Q: The target is a peptidase inhibitor family I36 protein from Actinomycetes.

Its sequence is: MSDNEPKLIYGQGAEACPEGNFCLYRASNFNAGQTPGRGDKILAIPSGVYVNDFSEYGFDHSGDGVSAVVNNTAEDNALFSAANQQGHSLPVDRAASIADLRQIPMAGSPNGSWNDQAQSALAARFVGNLRVDQELRGHWAEGPGHAYSGLRS

The starting minibinder is: MTAKEFEKILEKHDPAEAKILKKEIKELGLTFEEVFEEIAPFLQKNAGPDAMMFQLKSFLKKVKEERQ

Modelled complex:
Amino acid sequence: MSDNEPKLIYGQGAEACPEGNFCLYRASNFNAGQTPGRGDKILAIPSGVYVNDFSEYGFDHSGDGVSAVVNNTAEDNALFSAANQQGHSLPVDRAASIADLRQIPMAGSPNGSWNDQAQSALAARFVGNLRVDQELRGHWAEGPGHAYSGLRS
Amino acid sequence: MTAKEFEKILEKHDPAEAKILKKEIKELGLTFEEVFEEIAPFLQKNAGPDAMMFQLKSFLKKVKEERQ
């Protein structure tokens, strides 16, 4: 079993998102209203890993969608409203969380918001700033830290 | 994909945001081509314009943070 694989866990509260993971919560307010002591589904996506289709983990448009997120990684992430990082995007910066995606409008959304709409995710990775981040390699393109030619103006 | 094609895709998708980002690139002392070369290995082959914009914004944020 690979430590770099996305995993379904159960929990509630933003603190249930393991360090180094980008976490998708089944219900708003980080599953706070779900079964006491157990919570509900959380998809924990390790740093440097991306997911092309949340429906493969039981998160989709039909009632088990993403309602809250925690970015407990050092990387900026984004949610996408279609599989394979297509459709609209919603940035979720490093160390940020969104307790209630119903509060975030999405143009063209069937329910008017980002709630239950996200189907894929992508974490930002870059050569210059990625020398440190490259130690946390994921499933994407990897680069030893290239000399960052653009750092000096 | 080339830097010119990337630039045109962003301009078509969100001309106001593309203009802001191009000004920011210039203020950082970079060319659009230099920026594209740094992010291109991390773009997925079928990346949509929103994913492209996300990667560009995240890269420029990282450059600013590294210079702090």
């Amino acid at each position: 079993m690979s430590d770099n694989e996305p995993k379904l866990i159960y929990g509630q509260g933003a603190e249930a998102c393991p360090e180094g993971n980008f976490c998708l919560y089944r219900a708003s307010n980080f599953n706070a209203g779900q079964t006491p002591g157990r919570g509900d589904k959380i998809l924990a996506i390790p740093s440097g890993v991306y997911v092309n289709d949340f429906s493969e983990y039981g998160f989709d448009h039909s009632g088990d969608g993403v309602s809250a997120v925690v970015n407990n990684t050092a990387e900026d992430n984004a949610l996408f409203s279609a599989a394979n990082q297509q459709g609209h995007s919603l940035p979720v910066d490093r160390a940020a969380s969104i307790a209630d995606l119903r509060q975030i409008p999405m143009a063209g959304s069937p329910n008017g918001s980002w709630n239950d709409q996200a189907q894929s995710a992508l974490a930002a990775r870059f050569v210059g700033n990625l020398r440190v981040d490259q130690e946390l390699r994921g499933h994407w393109a990897e680069g030893p830290g290239h000399a960052y030619s653009g750092l000096r103006s | 994909m080339t830097a010119k094609e990337f630039e045109k895709i962003l301009e078509k998708h969100d001309p106001a945001e593309a203009k802001i980002l191009k000004k920011e690139i210039k203020e950082l002392g970079l060319t659009f081509e230099e920026v594209f070369e740094e992010i291109a290995p991390f773009l997925q082959k079928n990346a949509g314009p929103d994913a492209m914009m996300f990667q560009l914004k995240s890269f420029l944020k990282k450059v600013k943070e590294e210079r702090q």

A: All structures and binding outcomes here are computational predictions, and none has been measured.

Q: How do A47I and D50E together affect the binder's affinity?

A: Predicted affinity increases greatly, and this mutant becomes the current lead. In the binder's helix 4, D50 rests against target H88 and S89, while the longer E50 hydrogen-bonds to S89. In the preceding loop, A47 only grazes target Q86, and I47 grazes L122 as well. The binder also shifts, bringing its E38 against target N129 and into hydrogen bonds with the backbone of V127 and G128. Glutamate's extra reach may help, but neither mutation can be credited alone.

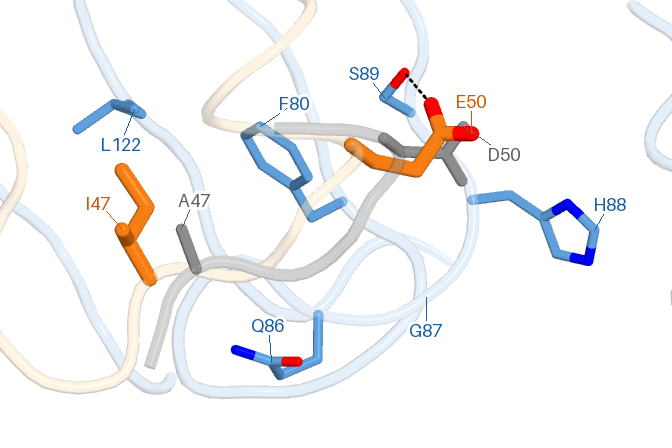
D50E and A47I near target Q86, H88, S89 and L122, with old side chains gray, new ones orange and target residues blue. Throughout, dashed lines are the polar contacts of just the one model drawn; only those that persist from model to model count as bonds in the text.

Q: Does F42L weaken or strengthen binding?

A: It is predicted to weaken it, so F42 stays. This helix 3 phenylalanine lies against target R125, F126 and V127. Leucine keeps the first two and gains a backbone hydrogen bond to target Y50, but loses V127. The binder moves, and its E38 loses its hydrogen bonds to that target loop. The broad aromatic ring probably supports the loop better.

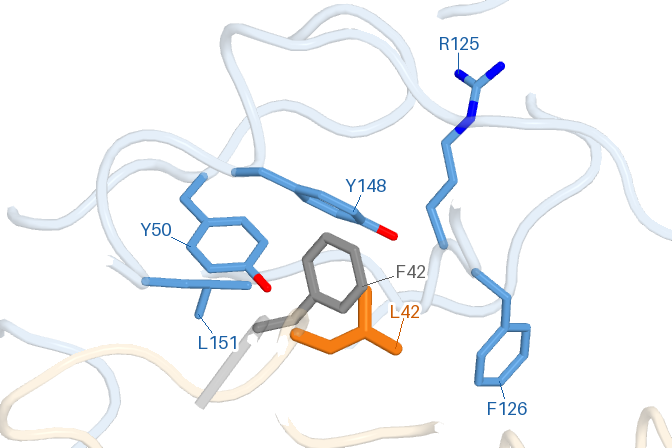
F42L near target Y50, R125 and F126, with the old binder overlaid on the new pose.

Q: Can I order K26R with I39P without worrying about losing binding?

A: No, binding is expected to drop, and neither is kept. Binder position 26, in helix 2, has no lasting target contact either way. In helix 3, I39 leans on target F126, whereas proline only brushes V127 in a shifted pose. Proline may disturb the helix as well as remove a hydrophobic contact, though its effect is not isolated here.

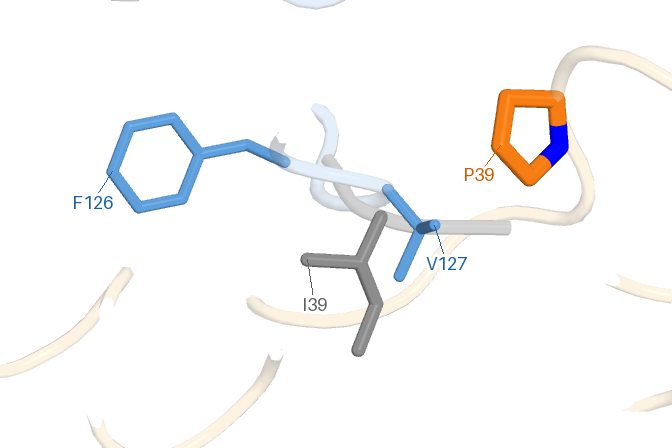
I39P near target F126 and V127, with the old binder overlaid on the new pose.

Q: Tighter or looser binding after F54M?

A: Much looser, by prediction, so the current lead stands. F54, in the binder's helix 4, sits against target D76, N77, A78, L122 and A124. The methionine mutant has no reliable bound structure, so its contacts cannot be described. Both residues are hydrophobic, which suggests that this patch also needs the ring's flat, rigid shape.

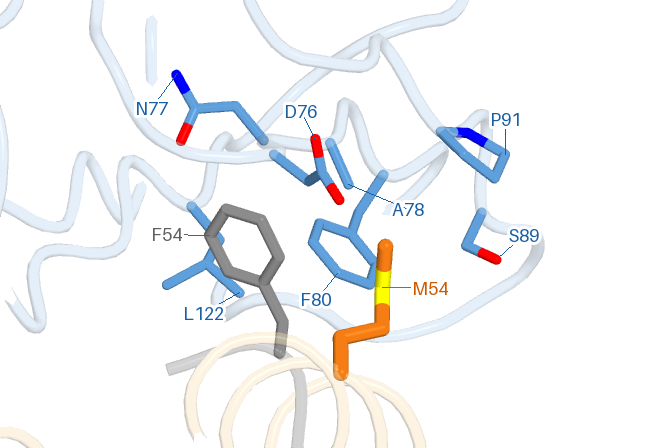
F54M among target D76, N77, A78, F80 and L122.

Q: Does Q55H do anything to binding at all?

A: Yes, it weakens modelled binding and is dropped. Q55, in helix 4, touches target L122 and hydrogen-bonds to the backbone of R125. Histidine touches L122 and A124 without that bond. A stiff, polar ring may fit this largely nonpolar spot less well than a flexible chain does.

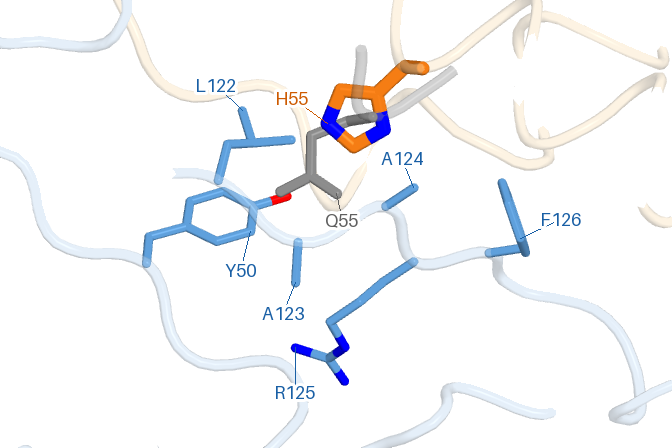
Q55H beside target L122, A124 and R125.

Q: What's the likely effect of L30Q?

A: No real change is predicted, and the current lead keeps L30. This loop leucine just reaches target L130, and glutamine makes fuller contact with it. Elsewhere, hydrogen bonds from binder E38 to target G128 and from binder S58 to target D76 disappear. These changes may cancel out, or each may matter little.

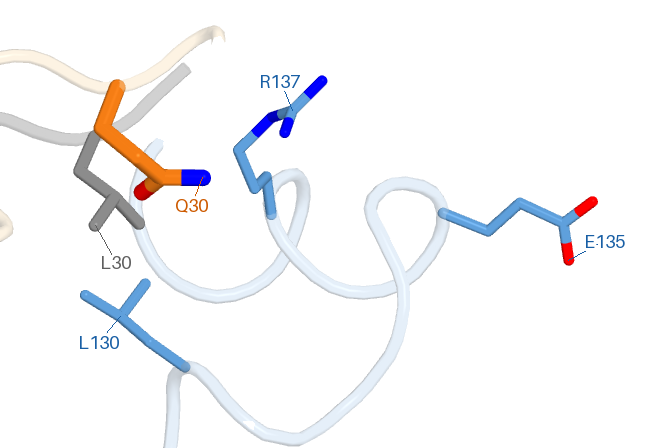
L30Q near target L130, E135 and R137.

Q: What do K61R and R67K together do to affinity?

A: Computed affinity decreases, so both helix 4 mutations are left behind. Binder K61 forms salt bridges with target D76 and D93. Arginine keeps them but puts its positive charge near target R94. Binder R67 skims target L136 and W140, while lysine settles against W140. The pose also shifts, and binder E38 loses its hydrogen bonds. Charge repulsion could contribute, but the two mutations' effects cannot be separated.

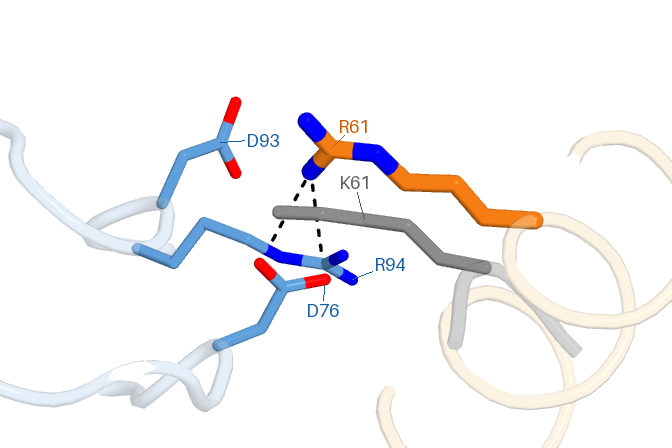
K61R with target D76, D93 and R94.

Q: Do L28T and I39Y weaken or strengthen binding?

A: They weaken it in the prediction, and the current lead is unchanged. Binder position 28, in helix 2, makes no consistent target contact before or after. I39 sits against target F126, which the larger tyrosine hardly touches once the binder shifts. As with proline, poorer packing on F126 is a plausible cause, though both substitutions come with a second mutation.

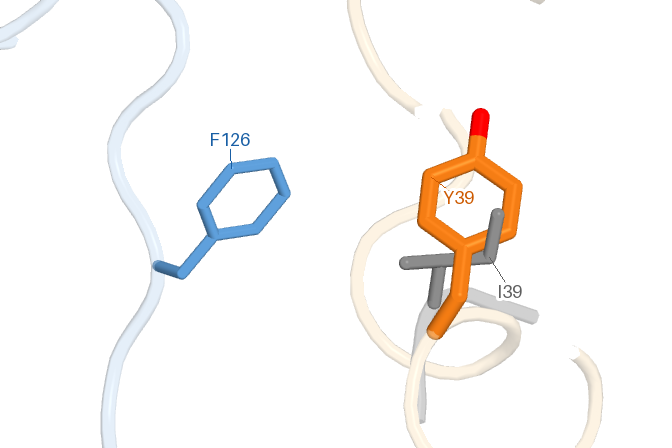
I39Y beside target F126, with the old binder overlaid on the new pose.

Q: Can I order F59I without losing binding?

A: Yes, binding is expected to hold steady, though the mutation is not carried forward. F59, in helix 4, contacts target F126 and L130. Isoleucine keeps only F126, and binder S58 loses its hydrogen bond to target D76. A smaller hydrophobic side chain seems sufficient here.

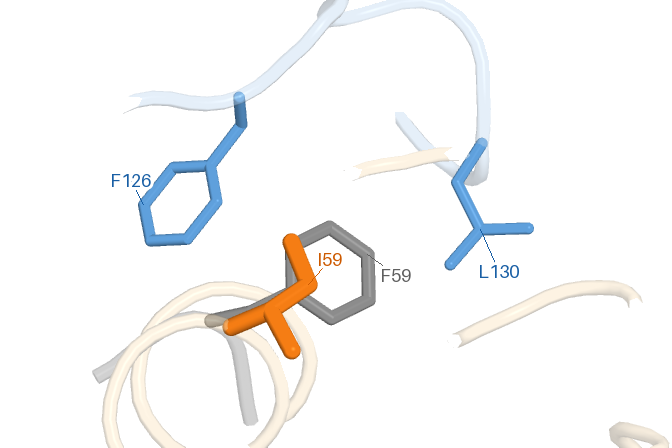
F59I beside target F126 and L130.

Q: Tighter or looser after Q44P?

A: Tighter, as modelled, and P44 joins the current lead. In this binder loop, Q44 rests on target Y50 and hydrogen-bonds to Q85. Proline gives up the bond, keeps Y50 and adds target L122. Binder Q55 also moves its hydrogen bond from the backbone of target R125 to that of A123. Proline's nonpolar ring probably suits Y50 and L122, and it may steady the loop.

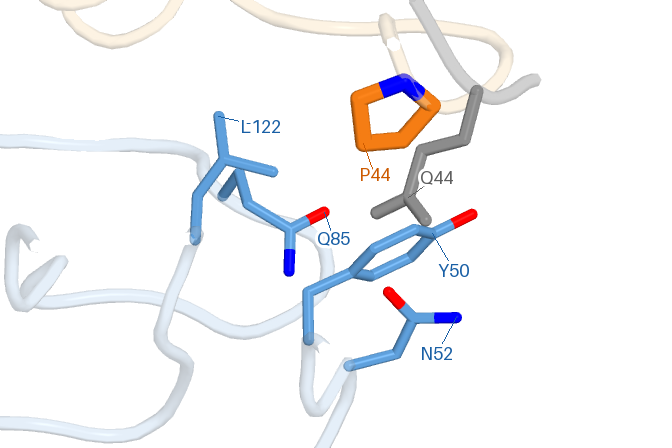
Q44P near target Y50, Q85 and L122.

Q: Does S58Y make any difference to binding?

A: Yes, predicted binding weakens, so S58 stays. This helix 4 serine hydrogen-bonds to target D76. Tyrosine instead spreads across target E75, D76, A124, R125 and F126, but the binder shifts, and its L30 and E34 come away from target L130. The bulky ring may gain its contacts by pushing the rest of the interface out of place.

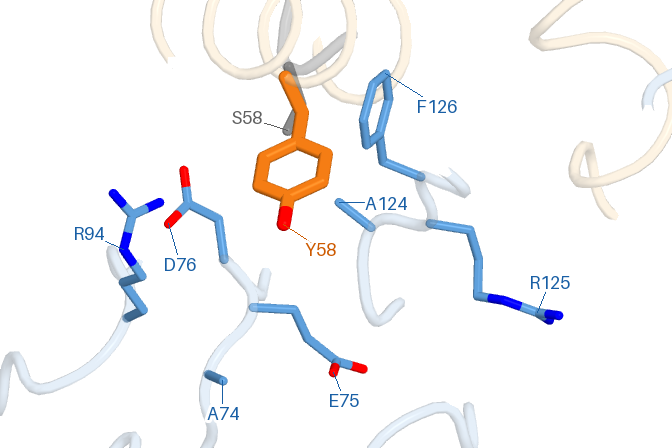
S58Y among target E75, D76, A124, R125 and F126.

Q: What should I expect from E50Y?

A: A predicted loss in binding, so the current lead keeps E50. The glutamate touches target S89 and hydrogen-bonds to it, while tyrosine lies against target G87 and H88 with no such bond. The ring's packing apparently fails to replace that polar contact.

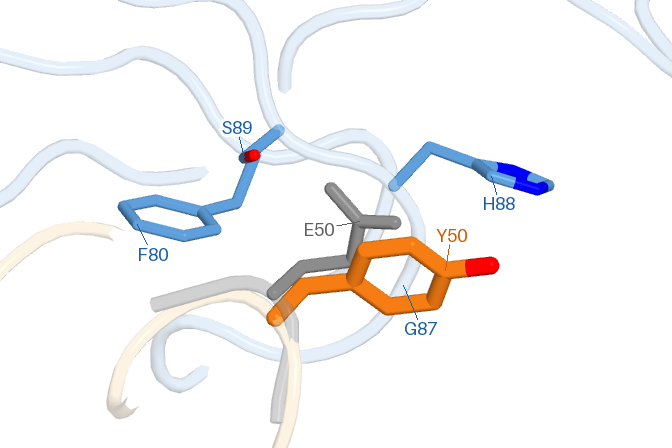
E50Y near target G87, H88 and S89.

Q: How does A51I affect affinity?

A: Predicted affinity falls sharply, and A51 is retained. This helix 4 alanine sits against target F80. With isoleucine, the binder cannot be placed on the target with any certainty. The likely reason is that there is room for a methyl group but not for a larger, branched side chain.

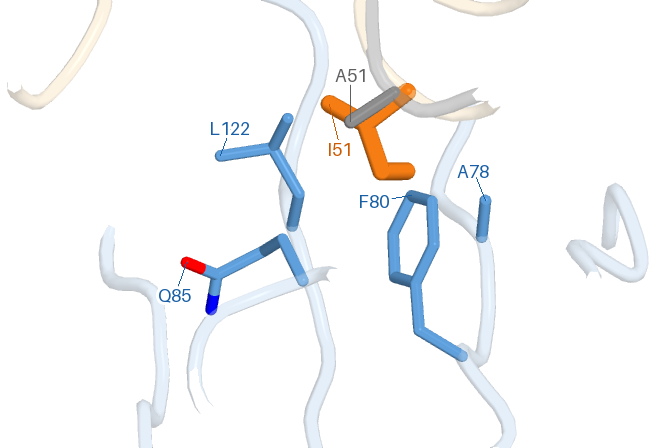
A51I overlaid on the earlier design's pose, near target A78, F80, Q85 and L122.

Q: Does Q55M weaken or strengthen binding?

A: It strengthens computed binding and enters the current lead. Q55 touches target L122 and A124 and hydrogen-bonds to the backbone of A123. Methionine forgoes that bond, keeps both contacts and reaches F126. Binder G48 and E50 gain hydrogen bonds to the backbone of target Q85 and S89 respectively, while binder E38 loses its bonds to V127. A flexible, nonpolar chain seems to suit this hydrophobic patch better than glutamine or histidine.

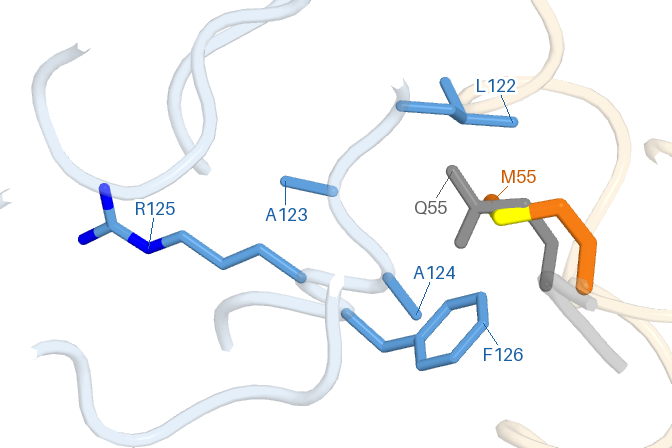
Q55M beside target L122, A123, A124 and F126.

Q: Is E38L safe to order, as far as binding goes?

A: Yes, predicted binding stays about level, and the current lead keeps E38. This helix 3 glutamate now only brushes target L130. Leucine contacts target V132 and L136, but the pose shifts and binder F42 leaves target V127. One hydrophobic contact may simply be traded for another.

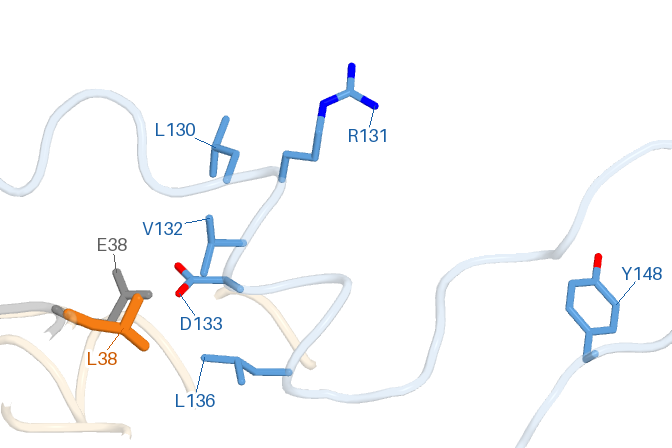
E38L near target L130, V132 and L136.

Q: Tighter or looser with A51V?

A: Far looser, according to the prediction, so alanine stays. Binder A51 now nestles against target F80 and Q85, and the valine mutant yields no trustworthy bound arrangement. Valine is smaller than isoleucine, so even modest branching appears too much for this space.

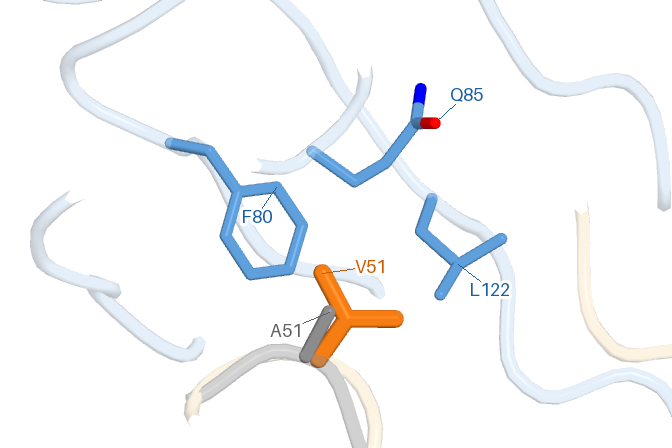
A51V overlaid on the earlier design's pose, near target F80, Q85 and L122.

Q: Does L30M do anything to binding?

A: Not really, it is modelled as neutral and is not adopted. In the current lead this loop position has no persistent target contact, and methionine adds none. Together with the glutamine result, that suggests a tolerant position at the edge of the interface.

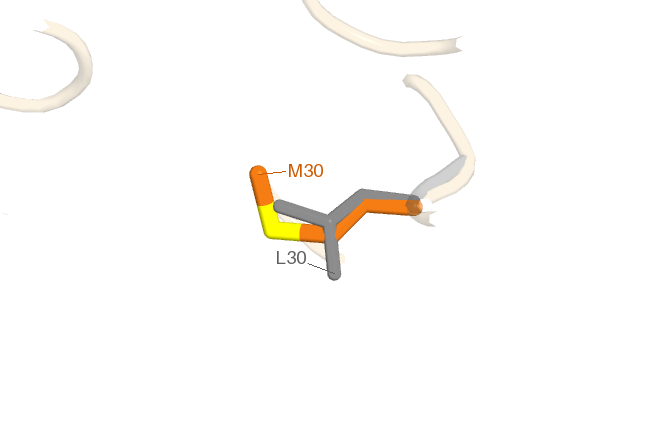
L30M with the old binder overlaid on the new pose and no target residue near enough to draw.

Q: What's the likely effect of F42Y with M55F?

A: A large predicted loss, so neither is kept. Binder F42 contacts target F126 and V127, while tyrosine contacts R125 and F126 and hydrogen-bonds to the V127 backbone. Binder F55 meets the same target residues as M55, namely L122, A124 and F126. The losses appear in the binder's loop, where P44 leaves target Y50, and I47 and G48 leave target Q85. Added bulk may pry that loop away, but neither mutation can be singled out.

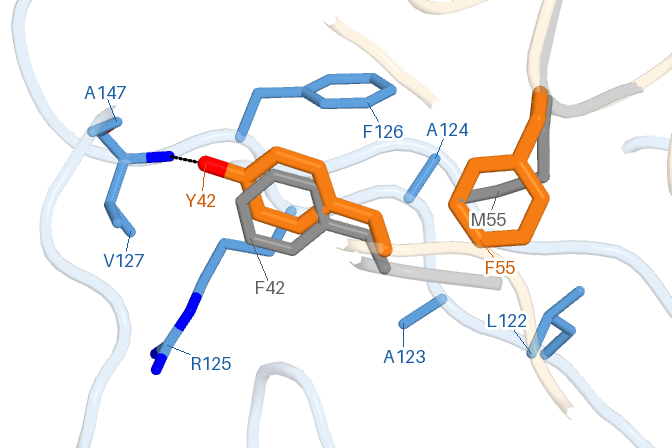
M55F and F42Y near target L122, A124, R125, F126 and V127.

Q: What does G48W do to affinity?

A: Modelled affinity decreases greatly, and G48 stays. This loop glycine makes a backbone-to-backbone hydrogen bond with target Q85. Tryptophan lies against target Q86 instead, and the binder shifts, losing the bond from its N46 to Q86 and the contact of its I47 with Q85. Glycine's small size and backbone freedom probably let the loop approach closely.

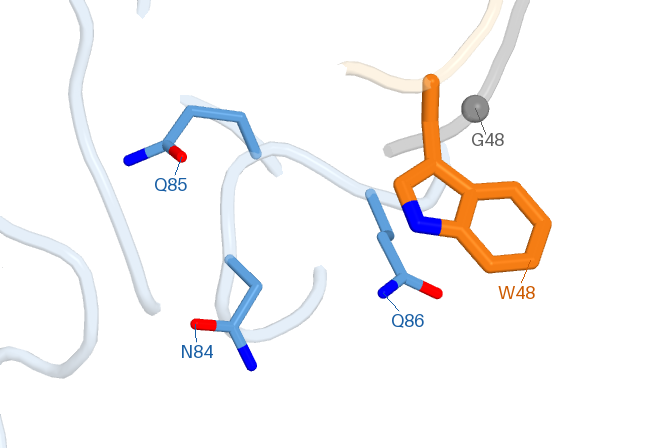
G48W beside target N84, Q85 and Q86.

Q: Which design comes out best overall?

A: The one carrying Q44P, A47I, D50E and Q55M. It is predicted to bind far better than the starting design, and its interface is modelled with confidence.

Its sequence is: MTAKEFEKILEKHDPAEAKILKKEIKELGLTFEEVFEEIAPFLPKNIGPEAMMFMLKSFLKKVKEERQ

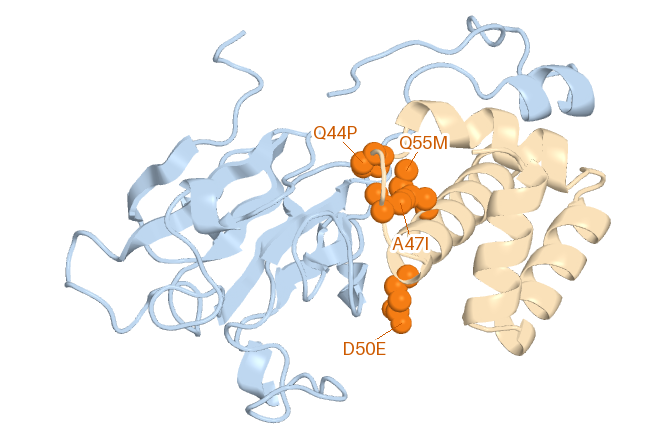
The whole final complex, with the target pale blue, the binder pale orange and side chains that differ from the start as orange spheres.

Q: What does this target want from a binder?

A: The predictions favor a closely fitted hydrophobic face on the binder's helix 4. That means aromatic F54 against target A78, L122 and A124, tiny A51 against F80, and flexible, nonpolar M55 across L122, A124 and F126. Binder I39, F42 and F59 also gather around target F126, with the ring preferred over leucine at 42 and isoleucine tolerated at 59.

In the binder's loop, they favor P44 against target Y50 and L122, with N46, I47 and G48 holding close to target Q85 and Q86. Polar contacts complete the interface: binder E50 hydrogen-bonds to target S89, binder K61 pairs with target D76 and D93, and binder E65 with target R94.

They argue most strongly against larger side chains at binder positions 48 and 51, methionine at 54, and F42Y combined with M55F. Tyrosine at 50 or 58 and histidine at 55 are also disfavored, as are the tested pairs that alter I39 or K61. The substitutions at 30 and 38 make little difference.